This page concerns the EVE domain-containing protein from Halobacteria.

Target sequence: MTQDLFRITVDEPNYGQLLASPPTDTLFDKANFSTQQGARLWAQKSNEKGQKLYDTMKPGDGLLFYKVKRGIADDEQLYVGVGRVGEKHRLTEAQAETFFRTSVATLAYTVTDFQPIRKPVKEIETILGYSSYPQSSHRVVDNRYNTIDEVLQKLSQ

Starting design, a 76-residue minibinder: MEPLFSAEEIRRMRDEFRRGKLSPLTAAIMAQMKLQIILRKSGASDPEIRRRVRELARKIREGSSGEELLDVLEDQ

Modelled complex:
Amino acid sequence: MTQDLFRITVDEPNYGQLLASPPTDTLFDKANFSTQQGARLWAQKSNEKGQKLYDTMKPGDGLLFYKVKRGIADDEQLYVGVGRVGEKHRLTEAQAETFFRTSVATLAYTVTDFQPIRKPVKEIETILGYSSYPQSSHRVVDNRYNTIDEVLQKLSQ
Amino acid sequence: MEPLFSAEEIRRMRDEFRRGKLSPLTAAIMAQMKLQIILRKSGASDPEIRRRVRELARKIREGSSGEELLDVLEDQ
């Protein structure tokens, strides 16, 4: 089964709350769960664009999280995390409000192997052959990279 | 002492688990993230949050087979 790579936008409060602030390092280390240090939670909004993106996501797909915000300095426009799609799960609107501070962020998935990074936007663009960062979350075209592991490894250094 | 999940939430999670729509891993992640969020909103310190989340993680690990996890979460 072919794995896909995605560039995923993040906002500052939710990045801090759900991606940057891990559960304990020992969350699931040896019990009946597969222990995946760096397990996190993220979601897409249930609008048409978010639903289409979510429907294409599969367990094991690569994730590049980037923070871009109008009015911040160029050195603050960064890729801030890498990981893999874990399991998809639809939240209720109440859960979405609790986790993501908006009732429309119901298209959730766990993120496995999450590693925080701090890489300038241009570094990823050079690796993938883009001239700019995307306006919204999207799938990276297959001919932009050799393997997902290679991209994620280059960014984790 | 407000429960981590309402009775309605637990019933929904059991139904989703029985239908194969929710795994124990996903439920555990959601529980720990929810606890973390609630504690931050209440003004708990980072060390207190870490302590409480570790305690929850231990209880989850002890009751981690199938629906036993949901029993653990119901008691929180």

Nothing here is measured: structures and contacts are modelled, and each effect comes from comparing the interface scores that a structure prediction model gives a mutant and the working design, meaning the best design so far.

The first mutant carries two swaps, T26Y and M33T. It is strongly disfavored by the calculation, and the starting design remains the working design. Both positions are in the binder's helix 2. T26 hydrogen-bonds to the target's E87 and rests against its H89 and T110, while M33 lies against the target's P23, R40 and F99. With Y26 and T33 the model no longer places the binder with confidence, so there are no new contacts to read. A likely reason is size: one side chain becomes much bulkier and the other loses much of its nonpolar reach. The two effects can't be separated.

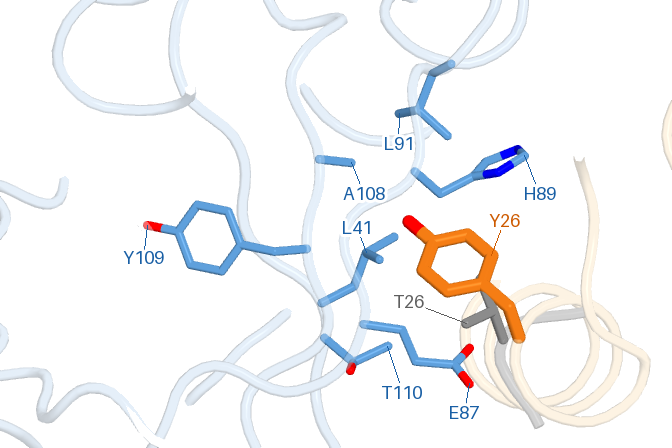
Close-up of T26Y, with the old side chain in gray, the new one in orange and target residues including E87, H89 and T110 in blue. Each close-up shows one of several predicted models, with close polar atoms joined by dashes; the text goes by what most predictions agree on, which may be fewer bonds.

The next mutant combines E16D in helix 1 with K21E in the loop that follows. The calculation neither favors nor disfavors it, so neither swap is carried forward. E16 only grazes the target's H89 and R90, and D16 sits more firmly against H89. At position 21 the contact is a hydrogen bond from the binder's backbone to the target's H89, and it survives the change of side chain. Elsewhere, Q32 gains a hydrogen bond to the target's T24 and R54 a salt bridge with its D25, while T26 loses touch with T110. The small effect probably reflects a backbone bond that doesn't depend on the side chain at 21.

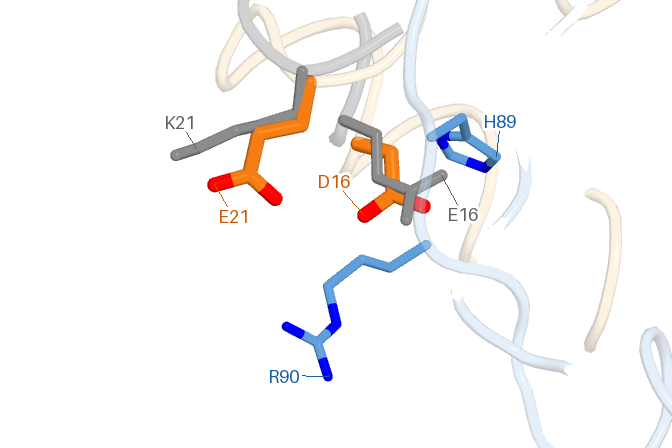
Close-up of K21E and E16D beside the target's H89 and R90.

L25H and G63A come together in the next mutant. It is favored by the calculation and becomes the working design, with H25 and A63 carried forward. L25, in helix 2, rests against the target's F33; H25 touches F33 only lightly, along with the target's S34, Q36 and E87. G63, in the loop after helix 3, has no steady contact, whereas A63 lies against F33. Alanine's extra methyl group may help cover that aromatic ring, but the pair is tested only as a pair, so the gain can't be assigned to either swap.

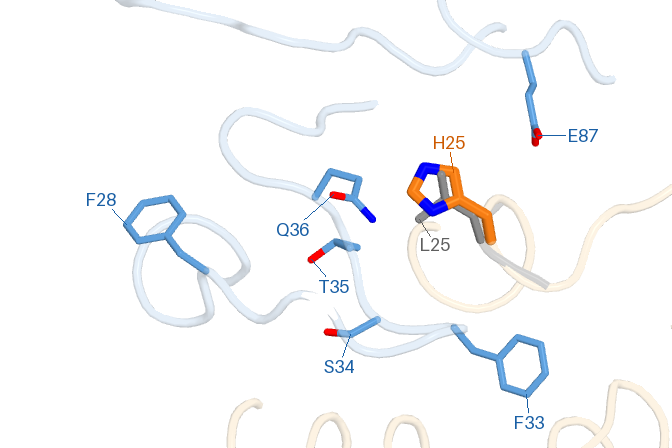
Close-up of L25H, with the target's F33, S34, Q36 and E87 among the residues drawn.

Another mutant pairs L22A with K41Y. The calculation strongly disfavors it, and the working design stays. L22, in the loop before helix 2, rests against the target's H89; A22 reaches nothing steadily. K41, near the end of helix 2, barely meets the target's T98, while Y41 lies against Q17. The whole binder shifts: R12 leaves the target's T92, K21 loses its backbone hydrogen bond to H89, and S23 loses its hydrogen bond to E87. New contacts from A28, M30 and Q36 don't make up for this. Alanine is probably too small to hold the loop against H89, though Y41 may share the blame.

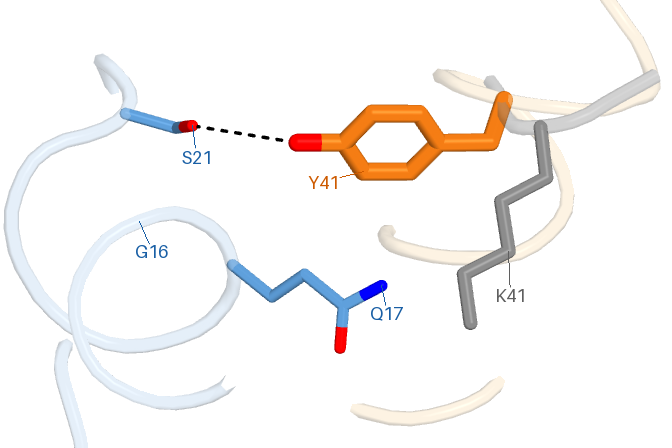
Close-up of K41Y near the target's G16, Q17 and S21, with the old binder laid onto the new pose.

I37L and L69K make up the following mutant, which is disfavored by the calculation. The working design is unchanged. I37, in helix 2, sits against the target's Q17 and F99, and L37 keeps both while adding L18. L69, in helix 4, grazes the target's F33, as does K69. The binder's R40 even gains a hydrogen bond to the backbone of the target's Q17. The losses are in helix 3, where I60 leaves F33 and R61 leaves the target's A31. A charged lysine beside an aromatic ring is a plausible weakness, but the contacts don't settle which swap matters.

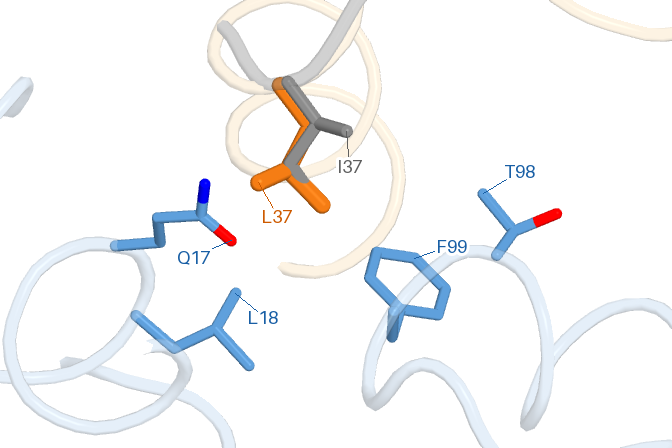
Close-up of I37L, with the target's Q17, L18, T98 and F99 drawn.

The mutant with E16R and R50K is strongly disfavored by the calculation, so the working design keeps E16 and R50. E16, in helix 1, touches the target's H89 only lightly, and R16 has no steady contact. Position 50, in helix 3, has none before or after. Even so, the binder settles in a different pose. Reversing the charge at 16 may disturb the arrangement near H89, but such slight contacts don't really explain so large an effect.

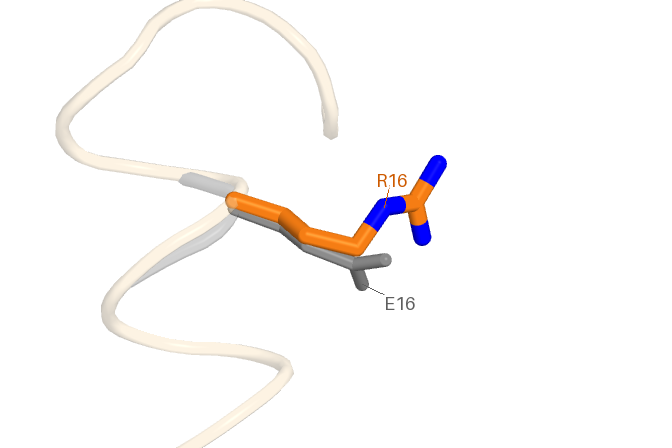
Close-up of E16R, with the old binder laid onto the new pose and no target residue close enough to be drawn.

L22I is tried with K34Y. This mutant is disfavored by the calculation, and the working design stands. I22 still rests against the target's H89, and Y34, in helix 2, still lies against T98 and F99, just as K34 does. The differences lie nearby: L4 and E9 pick up contacts with the target's Q95, F99 and T92, while R12 leaves T92, K21 loses its backbone hydrogen bond to H89, and I60 leaves F33. The altered side-chain shapes may fit less well even where the same neighbors are met; the data don't say which one costs more.

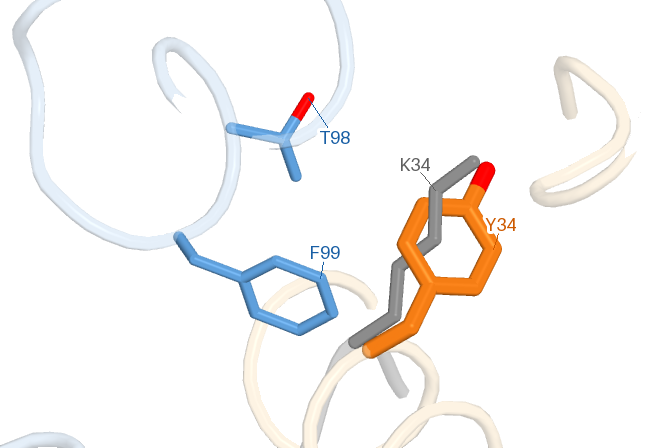
Close-up of K34Y against the target's T98 and F99.

Two neighbors in helix 2 change in the next mutant: Q36E and I37L. The calculation strongly disfavors the pair, leaving the working design as it is. Q36 hydrogen-bonds through its side chain to the backbone of the target's S21, and I37 rests against Q17 and F99. In the mutant the binder can't be placed reliably, so the fate of these contacts is unknown. The negative charge that glutamate brings may suit this spot poorly. I37L also belongs to a disfavored pair earlier, so it can't be cleared either.

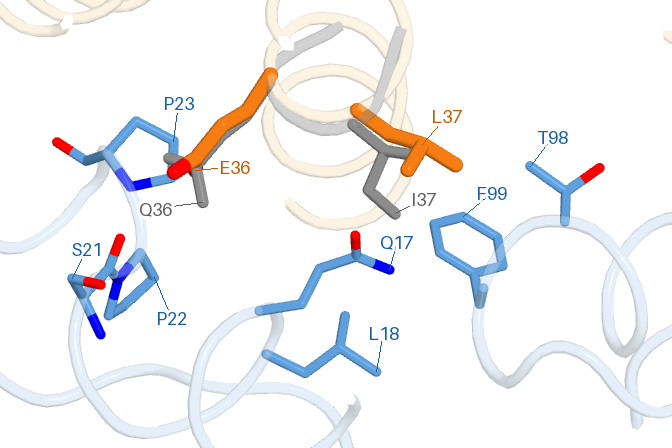
Close-up of Q36E and I37L, with the variant laid onto the earlier design's pose and the target's Q17, S21 and F99 among the residues drawn.

P24M and S65W are swapped in together. The mutant is strongly disfavored by the calculation, and both positions stay as they were. P24, at the start of helix 2, rests against the target's F33, a contact M24 doesn't keep. S65, in the loop before helix 4, only grazes F33, while W65 lies against both F33 and the target's K30. Meanwhile T26 leaves T110 and R61 leaves A31. Tryptophan is far larger than serine and may crowd the area around F33, with the loss of P24 as a second possible cause.

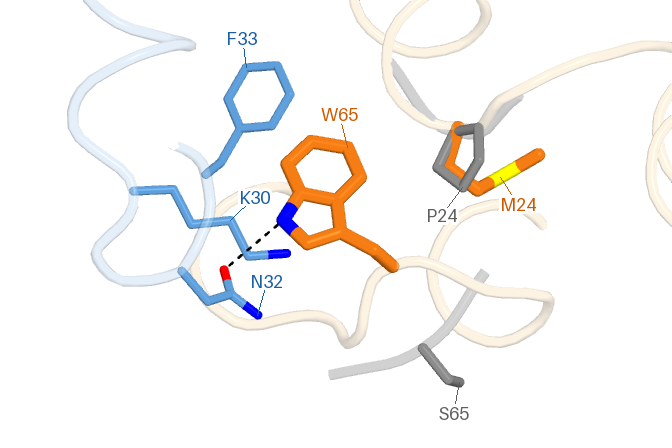
Close-up of S65W and P24M, with the target's K30, N32 and F33 drawn.

The next mutant has K21E and R61A. It is favored by the calculation, and E21 and A61 join the working design. E21 keeps the backbone hydrogen bond to the target's H89. In helix 3, R61 rests against the target's A31, and A61 meets both A31 and F28. M33 also gains contact with P23, and R58 with F28. A small nonpolar side chain probably suits this nonpolar patch better than a long charged one. K21E made no clear difference when paired with E16D, which hints that R61A matters more here, without proving it.

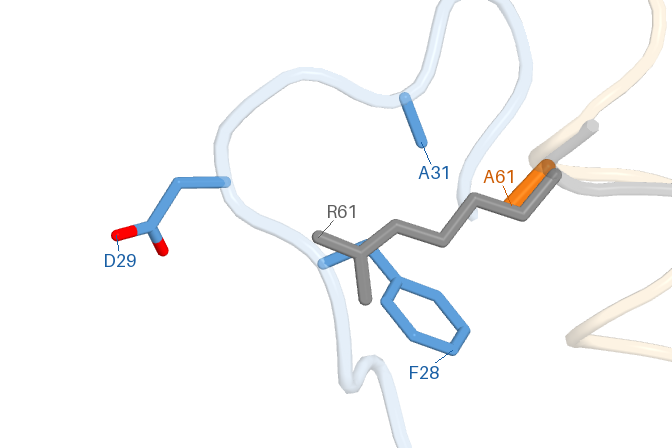
Close-up of R61A, with the target's F28, D29 and A31 drawn.

K34R is a single swap in helix 2. It is disfavored by the calculation, so K34 remains in the working design. K34 lies against the target's T98 and F99, while R34 keeps only F99. Since both side chains are positively charged, charge is unlikely to be the issue. The bulkier end of arginine may simply fit less well, which would also agree with the poor showing of the pair containing K34Y.

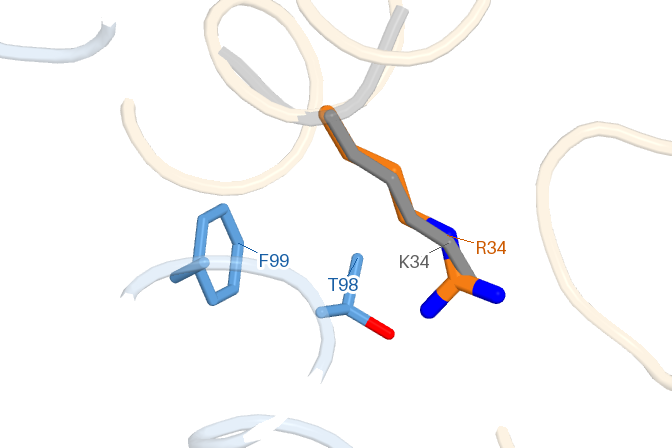
Close-up of K34R beside the target's T98 and F99.

Position 36 returns with Q36R, alone this time. The calculation favors this mutant, and R36 enters the working design. Before the swap, Q36 makes only light contact with the target's Q17, S21, P22 and P23. R36 forms hydrogen bonds through its side chain to the backbone of Q17 and P22, and another to S21. A57, in helix 3, also comes to rest against the target's T24. Arginine is longer than glutamine and can form several hydrogen bonds at once, which probably explains the gain.

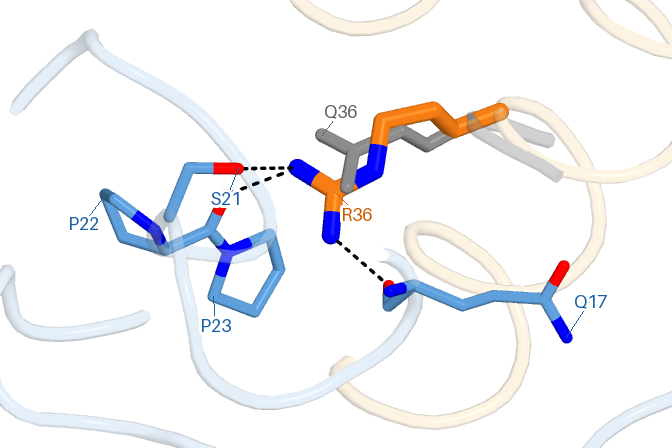
Close-up of Q36R, with the target's Q17, S21, P22 and P23 drawn.

A28S, in helix 2, is tested by itself. It is disfavored by the calculation, and the working design keeps A28. The alanine lightly touches the target's F33 and T35, and S28 gains a hydrogen bond to T35. The contacts alone would suggest an improvement, so they don't explain the result. Placing a polar group close to F33 may cost more than the new bond returns.

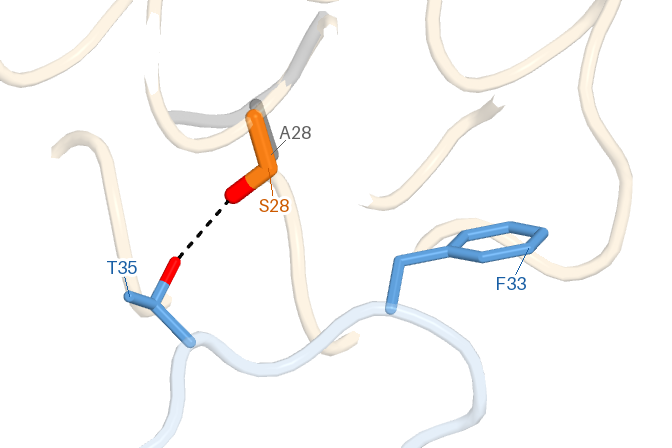
Close-up of A28S near the target's F33 and T35.

R54W replaces a charged residue in helix 3. The mutant is disfavored by the calculation, and R54 stays. R54 forms a salt bridge with the target's D25 and both hydrogen-bonds to and rests against T26. W54 gives all of this up for contact with F28. R36 gains contact with S21, but H25 leaves F33, and Q32 and M33 both leave P23. Tryptophan carries no charge to pair with D25, which is the likeliest cost.

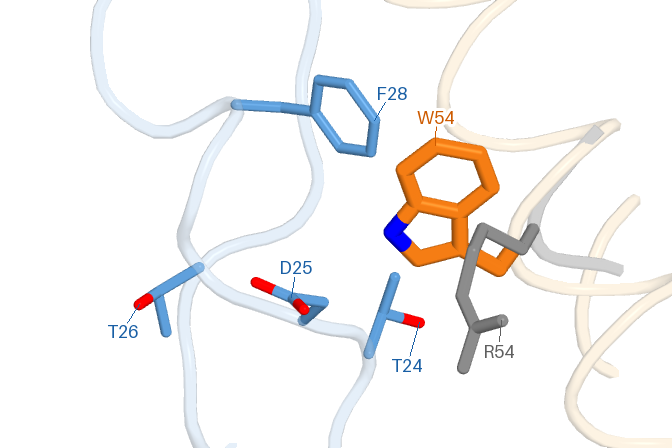
Close-up of R54W, with the target's T24, D25, T26 and F28 drawn.

L22F and S65T form the next pair. The calculation strongly disfavors this mutant, and neither swap is kept. L22 rests against the target's H89, but F22 finds no steady partner. S65 grazes F33, and T65 doesn't meet it steadily. The backbone hydrogen bond from E21 to H89 disappears, M33 leaves F99, and R36 loses its bond to the backbone of Q17. Phenylalanine is probably too large for the place leucine fills, though T65 changes at the same time.

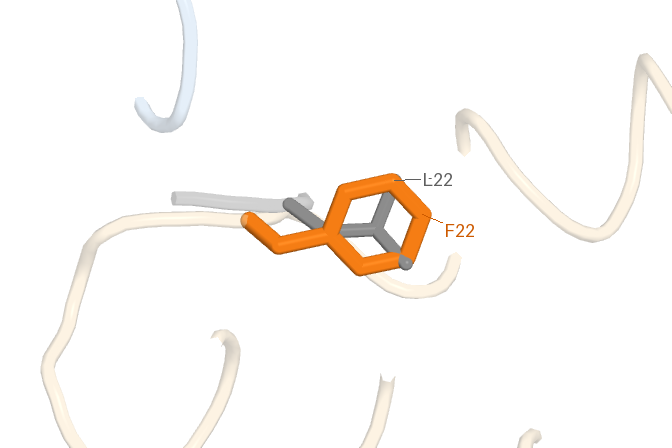
Close-up of L22F, with the old binder laid onto the new pose and no target residue close enough to be drawn.

R50M, in helix 3, is another single swap. The mutant is disfavored by the calculation, and R50 remains. R50 makes only faint contact with the target's D25, and M50 has no steady contact at all. Q32 and M33 also move off P23. Losing a positive charge near the acidic D25 is a reasonable explanation, though the direct contact is slight.

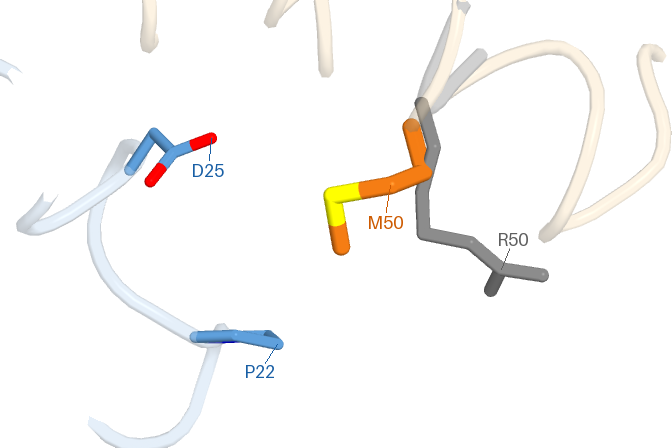
Close-up of R50M near the target's P22 and D25.

The following mutant joins L22E to P24A. It is strongly disfavored by the calculation, and the working design doesn't change. L22 lies against the target's H89 and P24 against F33. With E22 and A24 the model offers no reliable placement, so neither contact can be followed. Both swaps remove nonpolar surface, and glutamate adds a charge as well, which may be why the binding mode is lost in the prediction. Their shares remain unknown.

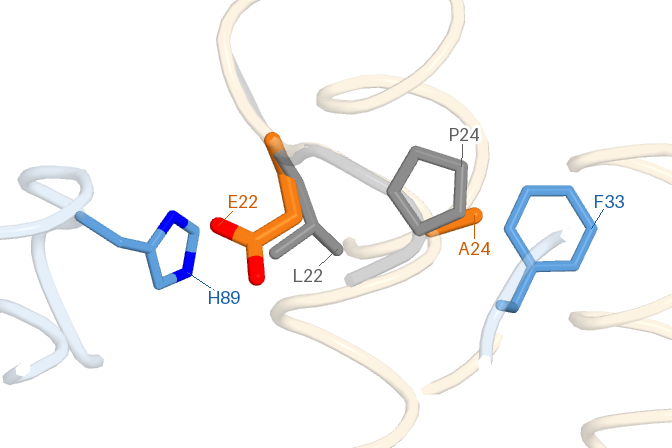
Close-up of L22E and P24A, with the variant laid onto the earlier design's pose and the target's F33 and H89 drawn.

I60P puts a proline into helix 3. The calculation strongly disfavors it, and I60 is retained. I60 rests against the target's F33, whereas P60 meets F28 instead. M33 loses P23, R36 loses its hydrogen bond to the backbone of Q17, and V53 loses T24. Proline tends to disrupt a helix when placed within it, and that probably accounts for the spread of losses.

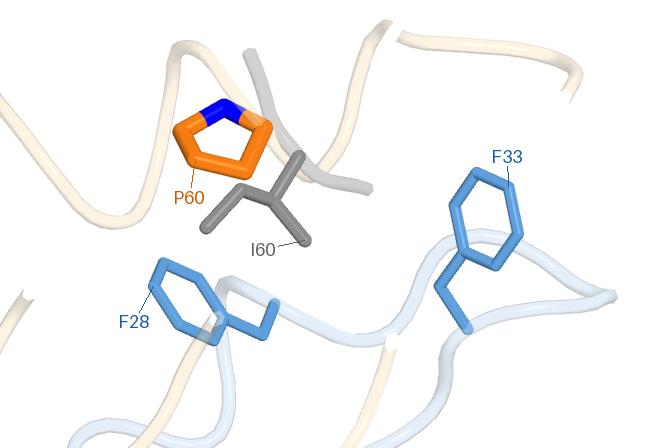
Close-up of I60P, with the target's F28 and F33 drawn.

M33V is paired with L69W. The mutant is disfavored by the calculation, so M33 and L69 both stay. M33 touches the target's L18, P23, R40 and F99; V33 keeps only P23 and F99. In helix 4, L69 rests against F33, while W69 merely brushes N32. A28 gains F33 and A61 gains K30, but A57 leaves T24. Valine is shorter than methionine and probably can't span the same patch, though the loss at 69 may count too.

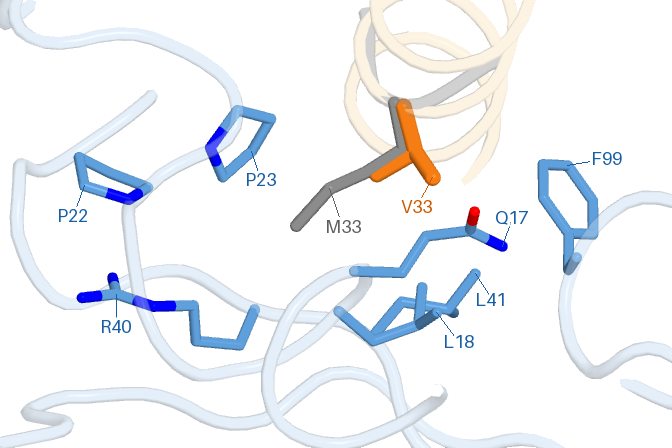
Close-up of M33V, with the target's L18, P23, R40 and F99 among the residues drawn.

The best design overall is therefore the one carrying L25H, G63A, K21E, R61A and Q36R. The calculation strongly favors it over the starting design.

Final design: MEPLFSAEEIRRMRDEFRRGELSPHTAAIMAQMKLRIILRKSGASDPEIRRRVRELARKIAEASSGEELLDVLEDQ

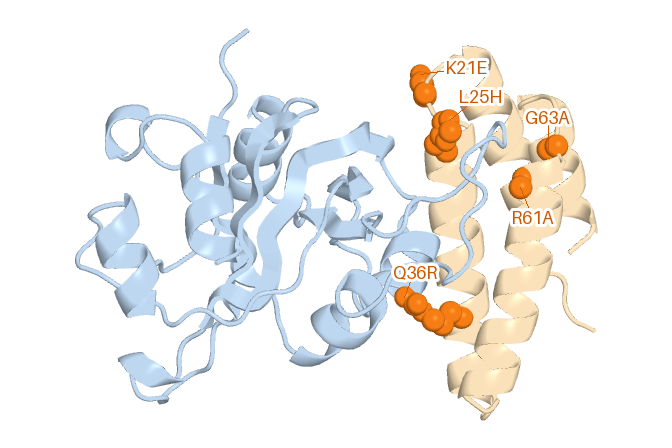
The whole final complex, with the target in pale blue, the binder in pale orange and the side chains that differ from the start as orange spheres.

What this target wants, as far as the predictions go, is a mostly nonpolar helix 2 with polar contacts around it. M33 reaches the target's L18, P23, R40 and F99, and the predictions favor a long, flexible nonpolar side chain there. I37 and K34 also border F99. Arginine alone is disfavored at 34, while the evidence against tyrosine at 34 and leucine at 37 comes only from pairs.

The loop before helix 2 appears sensitive. L22 sits on H89, and alanine, isoleucine, phenylalanine and glutamate all appear in disfavored mutants, though always with a second swap. Keeping leucine there, and P24 against F33, is the safer choice. S23 and T26 offer hydrogen bonds to E87 and are worth preserving.

Position 36 wants a long side chain able to form several hydrogen bonds with Q17, S21 and P22. Arginine is favored there on its own; glutamate is disfavored, but only in a pair. In helix 3, R54 answers the acidic D25, and the predictions favor keeping positive charge at both 54 and 50. I60 should stay nonpolar and must not become proline.

Around F28 and F33, small nonpolar residues do well: A28 is favored over serine, and A61 and A63 both arrive in favored pairs. The main things to avoid are bulky swaps in tight places, lost charge near D25, and judging a swap by one new contact, since A28S gains a hydrogen bond and is still disfavored.